Q: The target is an ester cyclase from Actinomycetes: MKQPNGVAQIGEFRRAVPDYDVVHEDFVVGEDRVAVRNTVSGTHQGAFLGFEPTGRRITMRTLDIHQVRDGRIVATWHLEDYGGLLAQLSAPAGAAVPGAWA

The starting binder is a nanobody: QVQLQESGGGLVQAGSSLRLACAATGSTSNIAFMGWYRQAPGKQRGMVAIINTVGTAKYADSVKGRFTISRDNAKNTVYLQMNSLKPEDTATYYCHALKYDYDGSELRLDAYWGQGTQVTVSS

Modelled complex:
């Protein structure tokens, strides 16, 4: 089974945000796949994307489409909203930054 | 492995209320969604209400405003409060859980179903 590209990218995020938490917001079921919409949150505690640790609470929106066979995830297409995350890290401390799901 | 046990079904008059409960036991970590589906004779099983771990809920259009789903994460239990029941709500109601699991080598996304509880609404 091939590893999806998104798995390697989330590994870097987890090292920089070791207290990360995931809320699964919604799902949609197709014949052989499940799409899941998520919010990932945590504290920016390690170097990431050119930023030194800021100590700030951050969120990142993600989407997964899992192809599922007999309960096993055989493929995942994963997308991270790095744009929203970068806006948070670039903004002044305490500034409100849009990044929430509609 | 997760086991789901429903309770609270029955026969009631139109306009009455019922409260369903479903308790999850076994390996209950990482249950991302819990909820209720229903199936009437001759129909496909359809979503009624789904709730995530932080209380965000989604409802079928036919039950909005009448049914309320809630979840007690400490008890791994989901509830469906069904108000203003109509004969059209008559169905077998199935508890559902969608769980991420890792079995040491593979990531899984498993769906679990209860045995169903009958709700019958008479005129």
């Amino acid at each position: 089974m091939k590893q999806p590209n998104g798995v390697a990218q989330i590994g870097e995020f987890r090292r920089a945000v070791p207290d990360y938490d995931v809320v699964h917001e919604d799902f949609v079921v197709g014949e052989d796949r499940v799409a899941v919409r998520n919010t990932v949150s945590g504290t920016h505690q390690g170097a990431f994307l050119g930023f030194e640790p800021t100590g700030r609470r951050i969120t990142m929106r993600t989407l997964d489409i899992h192809q599922v066979r007999d309960g096993r995830i055989v493929a995942t297409w994963h997308l991270e909203d790095y744009g929203g995350l970068l806006a948070q890290l670039s903004a002044p401390a305490g500034a409100a930054v849009p990044g929430a799901w509609a | 492995q997760v086991q789901l046990q429903e309770s609270g079904g029955g026969l009631v008059q139109a306009g009455s209320s019922l409260r369903l409960a479903c308790a999850a036991t076994g390996s209950t970590s990482n249950i991302a969604f819990m909820g209720w589906y229903r199936q009437a004779p001759g129909k496909q099983r359809g979503m009624v209400a789904i709730i995530n771990t932080v209380g965000t809920a989604k409802y079928a259009d036919s039950v909005k405003g009448r049914f309320t789903i809630s979840r007690d994460n400490a008890k791994n239990t989901v509830y469906l409060q069904m108000n203003s029941l109509k004969p059209e709500d008559t169905a077998t109601y199935y508890c559902h859980a969608l769980k991420y699991d890792y079995d040491g080598s593979e990531l899984r996304l498993d769906a679990y179903w209860g045995q169903g509880t009958q709700v019958t609404v008479s005129s």

How does it sit?

A: It lies across the target's strands. Numbered sequentially along each chain, the binder's Phe33, Ile50 and Leu98 gather around target Phe27, while its CDR3 loop pairs backbone to backbone with target Gly71 and Ile73. All structures and outcomes here are model predictions, and experiments might show something different.

Q: The first mutant has I50M and R108W. Binder Ile50 touches target Phe27, and Arg108 rests on target Gly71 and Arg72 while hydrogen-bonding to the Asp70 backbone. Which binds more tightly, this or the starting baseline?

A: The baseline is predicted to. Met50 still meets target Phe27, but Trp108 only grazes the target, and the binder shifts. Losing the arginine's hydrogen bond may contribute.

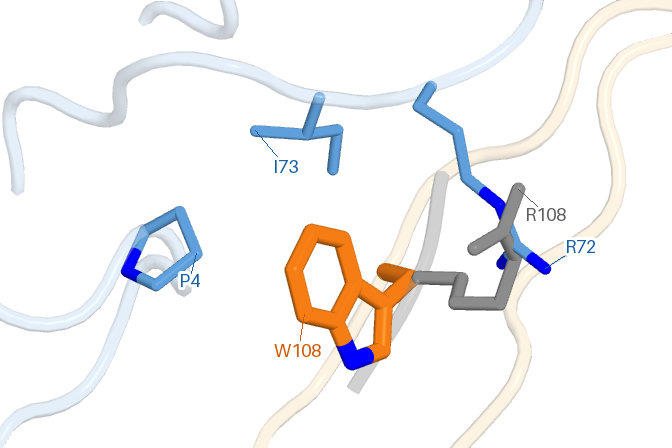
R108W near target Arg72 and Ile73, with the old side chain gray, the new one orange and target residues blue. Each close-up shows one of several predicted models, with close polar atoms joined by dashes; the text counts only contacts that most of the models share.

Q: Would L98W with L109I mature affinity? Binder Leu98 touches target Phe27, and Leu109 lies against target Val34 and Ile73, with a backbone bond to Gly71.

A: No, predicted affinity erodes. In a shifted pose, Trp98 meets target Val34, while Ile109 meets target His66 and Ile73 and loses the backbone bond. The bulky tryptophan may displace its neighbor.

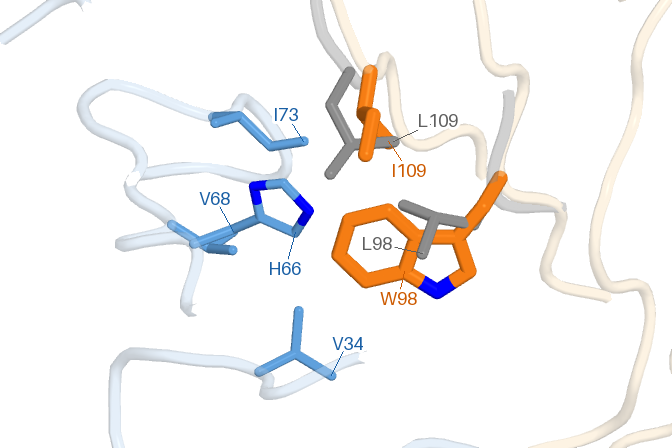
L98W and L109I beside target Val34, His66 and Ile73.

Q: Binder Phe33 spans target His24 through Phe27, and Lys58 forms a salt bridge with target Asp26. Does F33Y with K58P outperform the baseline?

A: No, it is predicted to underperform badly, with no reliable pose. Proline cannot keep the salt bridge and may distort the strand, though the added hydroxyl could also matter.

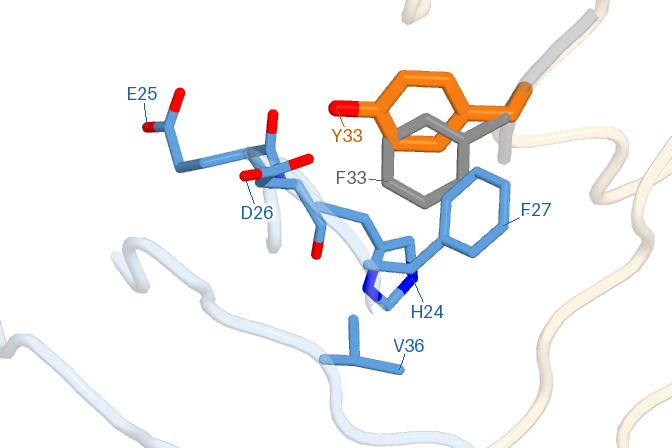
F33Y beside target His24 through Phe27.

Q: Do A32L and F33R leave binding better or worse? Binder Ala32 touches target His24, at one end of the stretch Phe33 covers.

A: Far worse, by prediction, and the binder's placement is uncertain. Leucine may crowd a small space, and arginine may be a poor substitute for a flat, nonpolar ring.

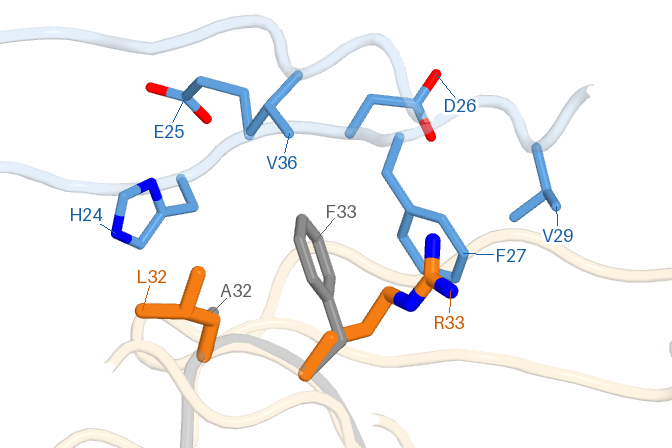
A32L and F33R near target His24, Asp26 and Phe27.

Q: Does A32I with Y100V gain or lose affinity? Both old residues touch target His24, and binder Tyr100 also contacts target Ile73 and hydrogen-bonds to His66.

A: It loses a great deal of predicted affinity, and no dependable pose emerges. Valine lacks tyrosine's reach and hydroxyl, a plausible cost, but isoleucine's bulk could share the blame.

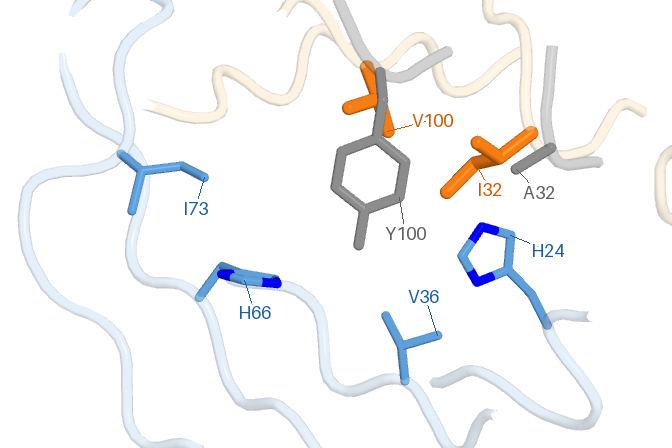
A32I and Y100V near target His24, His66 and Ile73.

Q: Binder His96 only brushes target Phe27, whereas Tyr100 has that bond to target His66. Would H96Y with Y100T count as affinity-maturing?

A: No, computed affinity falls sharply, leaving no trustworthy contacts to read. Threonine has a hydroxyl but is probably too short to place it as tyrosine does. The effect of H96Y cannot be separated out.

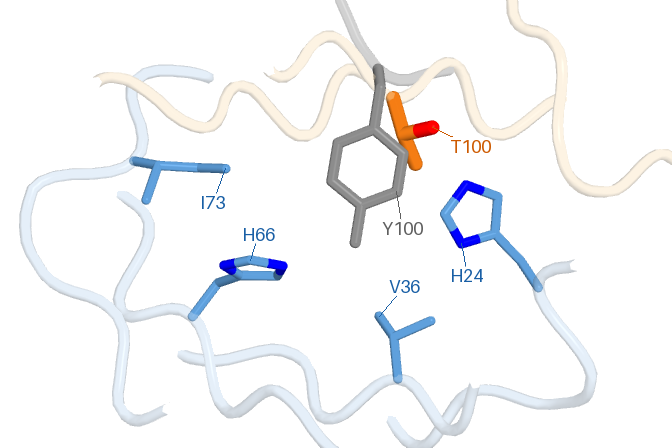
Y100T near target His24, Val36 and His66.

Q: Is it correct that K58Y with R108S beats the baseline? The old lysine pairs with target Asp26, and the old arginine bonds to the backbone of target Asp70.

A: No, it falls far short in the prediction, without a settled pose. Both changes remove long, positive side chains, so polar anchors in CDR2 and CDR3 may go together.

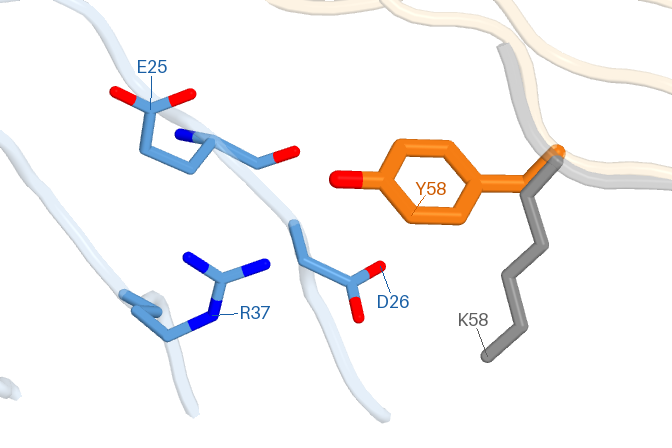
K58Y near target Glu25, Asp26 and Arg37.

Q: Tell me whether A32H with L98V binds better or worse. Binder Ala32 sits against target His24, and Leu98 against target Phe27.

A: Much worse, the model predicts, and it cannot place the binder with confidence. Histidine may be too large for the alanine's spot, and valine too short to reach the target's ring.

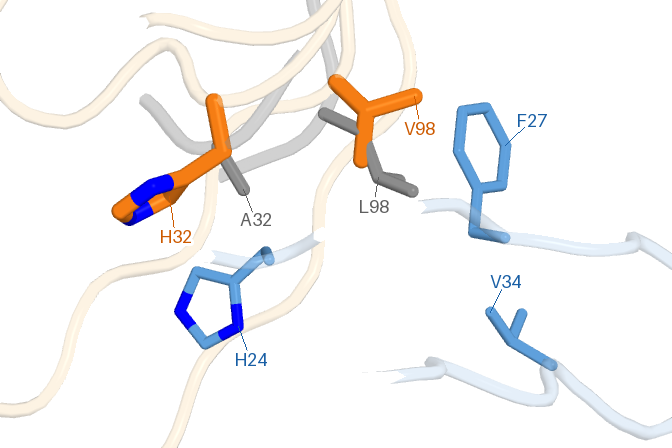
A32H and L98V near target His24, Phe27 and Val34.

Q: Next are L107N and L109F. Both leucines touch target Ile73, Leu109 also meets target Val34, and their backbones bond to target Ile73 and Gly71 respectively. Which binds more tightly, mutant or baseline?

A: The mutant, by prediction, so both changes enter the baseline. Both backbone bonds survive, although Asn107 gives up its packing. Phe109 now covers target Val29 and Val34, binder Tyr100 gains target Val36, and binder Tyr102 gains target His66 and Ile73. The larger ring plausibly suits the nonpolar valine patch, but neither change is tested alone.

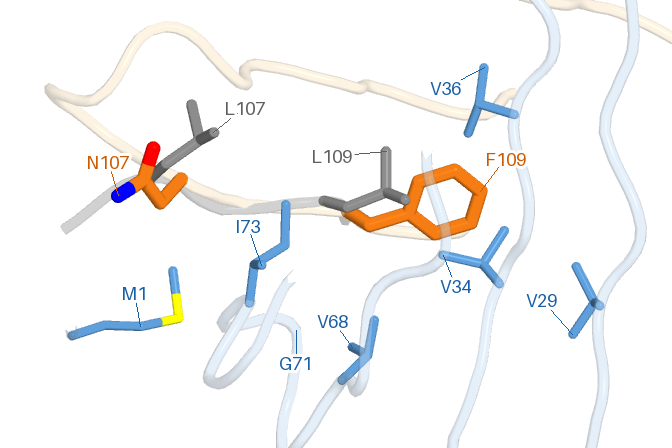
L107N and L109F near target Val29, Val34, Gly71 and Ile73.

Q: Would K58L with R108F mature affinity? Binder Lys58 pairs with target Asp26, while Arg108 holds target Asp70 and Gly71 but lies near the target's similarly charged Arg72.

A: No, expected affinity drops steeply, and the pose is unresolved. Any relief from charge repulsion seems outweighed by losing the salt bridge and hydrogen bond.

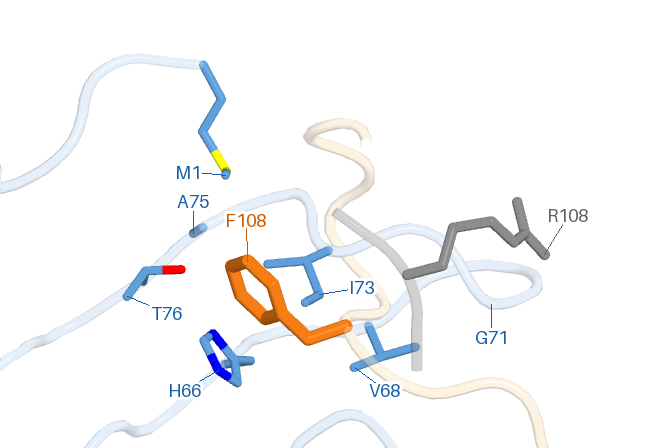
R108F with target Val68, Gly71 and Ile73.

Q: Does L98E with R108G outperform the baseline? Binder Leu98 leans on target Phe27, and Arg108 bonds to the backbone of target Asp70.

A: No, it is computed to do far worse, with no convincing placement. Glutamate would put a charge against a nonpolar ring, and glycine may loosen CDR3.

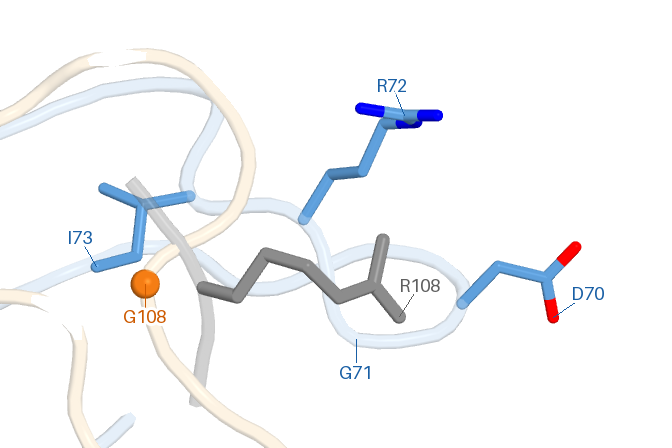
R108G beside target Asp70, Gly71 and Arg72.

Q: Is binding better or worse with F33Y and Y102R? Binder Phe33 covers target His24 through Phe27, and Tyr102 touches target His66, Ile73 and Thr76, hydrogen-bonding to the threonine.

A: Predicted binding is far worse, and the geometry is uncertain. Both mutants containing F33Y fare badly, hinting that the hydroxyl fits poorly, but each carries another change that could be responsible.

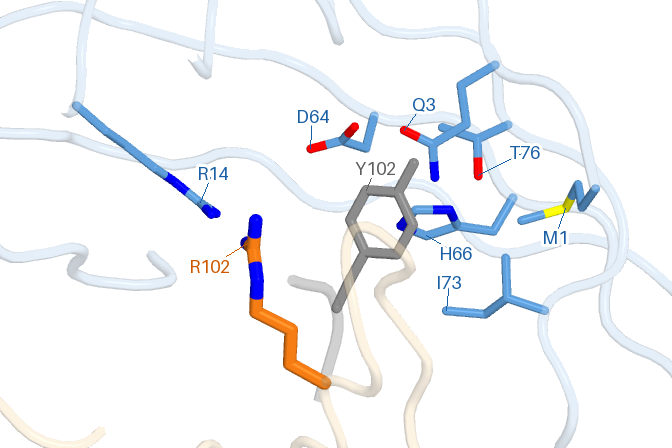
Y102R near target Arg14, His66, Ile73 and Thr76.

Q: Does F33W with F109H gain or lose affinity? The binder's Phe33 lies over that same stretch, and its Phe109 over target Val29 and Val34.

A: It loses heavily in the model, which finds no firm pose. Aromatic character alone seems insufficient: tryptophan may be too wide, and histidine too polar for the valines.

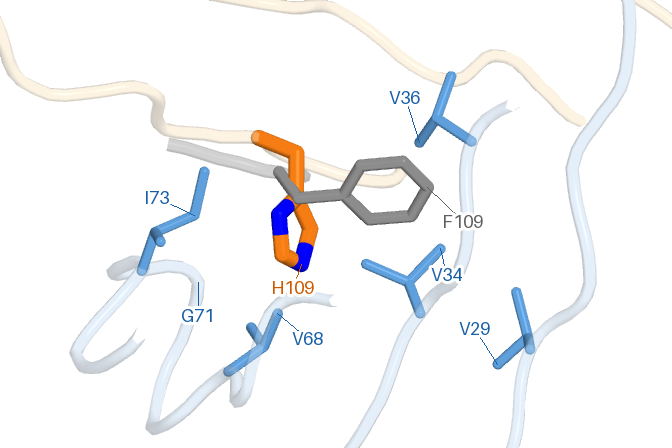
F109H near target Val29, Val34 and Val36.

Q: Would I50M with Y102N be affinity-maturing? Binder Ile50 touches target Phe27, and Tyr102 lies against target His66, Ile73 and Thr76.

A: Yes, predicted affinity improves, and both changes join the baseline. Met50 has no consistent target contact, and Asn102 only skims target Asp64, His66 and Ile73. Binder Lys58 gains a hydrogen bond to the backbone of target Phe27, which may help, but the changed residues' own contacts do not explain the gain.

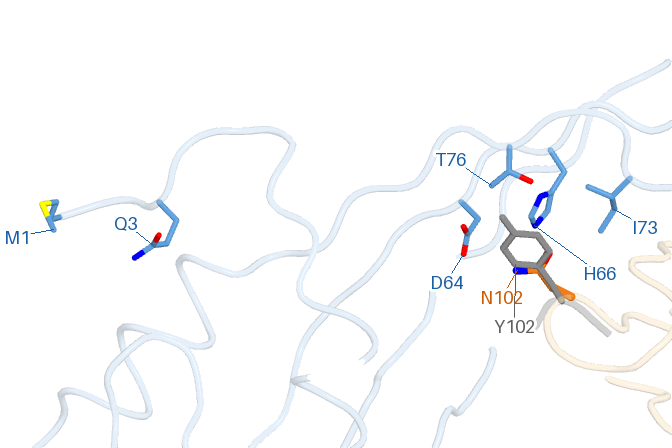
Y102N near target Asp64, His66, Ile73 and Thr76.

Q: Is it fair to say R108W with D110R outperforms this baseline? Binder Arg108 bonds to target Asp70 and rests on Gly71, which binder Asp110 just brushes.

A: No, predicted performance is on par, so the baseline stays. Trp108 loses the hydrogen bond but lies on target Gly71 and Arg72, and Arg110 remains peripheral. New packing on target Ile73 may offset contacts lost at target Val29 and Val36.

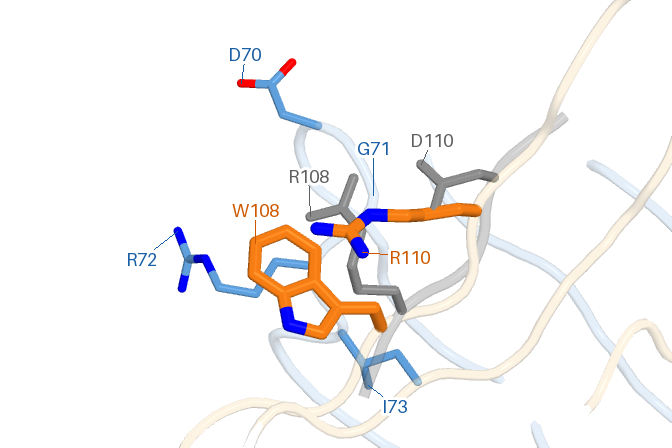
R108W and D110R beside target Asp70, Gly71 and Arg72.

Q: And does A32V with R108W bind better or worse? Binder Ala32 touches target His24, and Arg108 holds target Asp70 and Gly71.

A: Far worse, as modelled. Val32 touches target His24 and Phe27, and Trp108 rests on target Arg72. Since R108W is tolerated alongside D110R, suspicion falls on valine's extra bulk, although D110R could be compensating in that mutant.

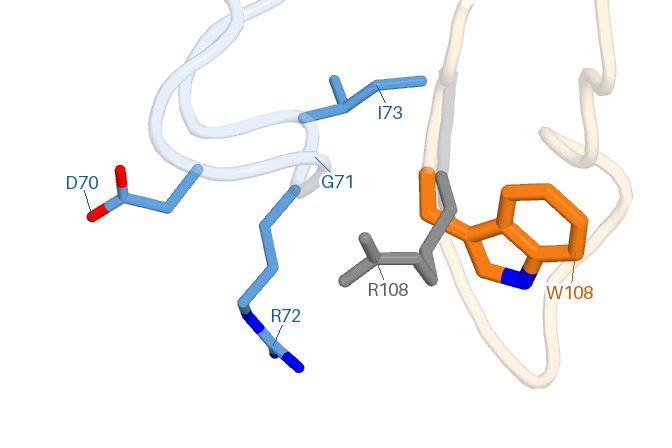
R108W beside target Gly71, Arg72 and Ile73.

Q: Does K58R with R108I gain or lose affinity? Binder Lys58 engages target Asp26 and the Phe27 backbone, and Arg108 the backbone of target Asp70.

A: It loses predicted affinity. Arg58 keeps both polar links but no longer packs against target Asp26, while Ile108 loses the hydrogen bond and hardly reaches the target. Either loss could contribute.

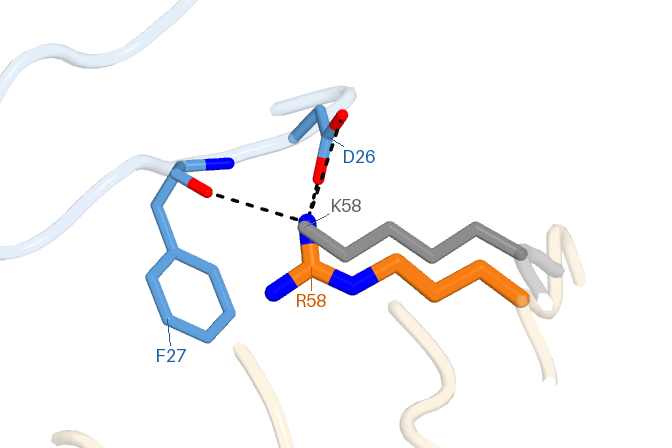
K58R beside target Asp26 and Phe27.

Q: Which design comes out best overall?

A: The one carrying I50M, Y102N, L107N and L109F, which is predicted to bind far better than the start: QVQLQESGGGLVQAGSSLRLACAATGSTSNIAFMGWYRQAPGKQRGMVAMINTVGTAKYADSVKGRFTISRDNAKNTVYLQMNSLKPEDTATYYCHALKYDNDGSENRFDAYWGQGTQVTVSS

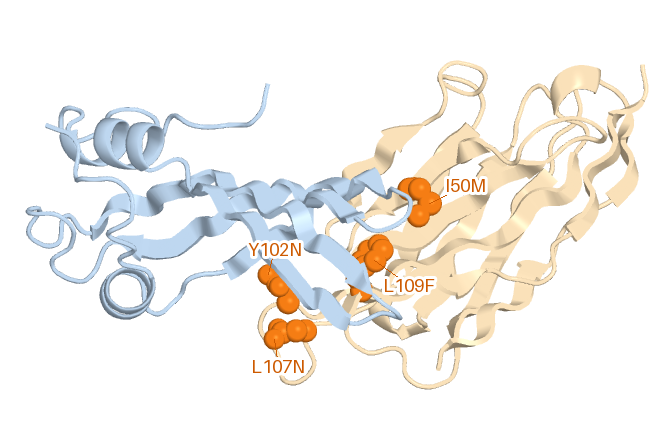
The final complex, with the target pale blue, the binder pale orange and side chains that differ from the start as orange spheres.

Q: What does this target want from a binder?

A: The predictions favor nonpolar packing bordered by polar anchors. The binder's Phe33 and Leu98 cover target Phe27, its Phe109 covers target Val29 and Val34, and its Tyr100 supplies a ring and a hydroxyl at target His66. Small Ala32 suits the spot by target His24.

Around these, binder Lys58 and Asp103 form salt bridges with target Asp26 and Arg14, while binder Asn52 and Arg108 bond to the target backbone at His24 and Asp70. Binder positions 107 and 109 pair through their backbones with target Ile73 and Gly71. Positions 50 and 102 appear not to need close packing.

The predictions argue against enlarging Ala32, replacing Phe33, shortening Tyr100, removing Lys58's charge, or putting polar groups at binder positions 98 and 109. Because the changes all come in pairs, each of these preferences remains an inference.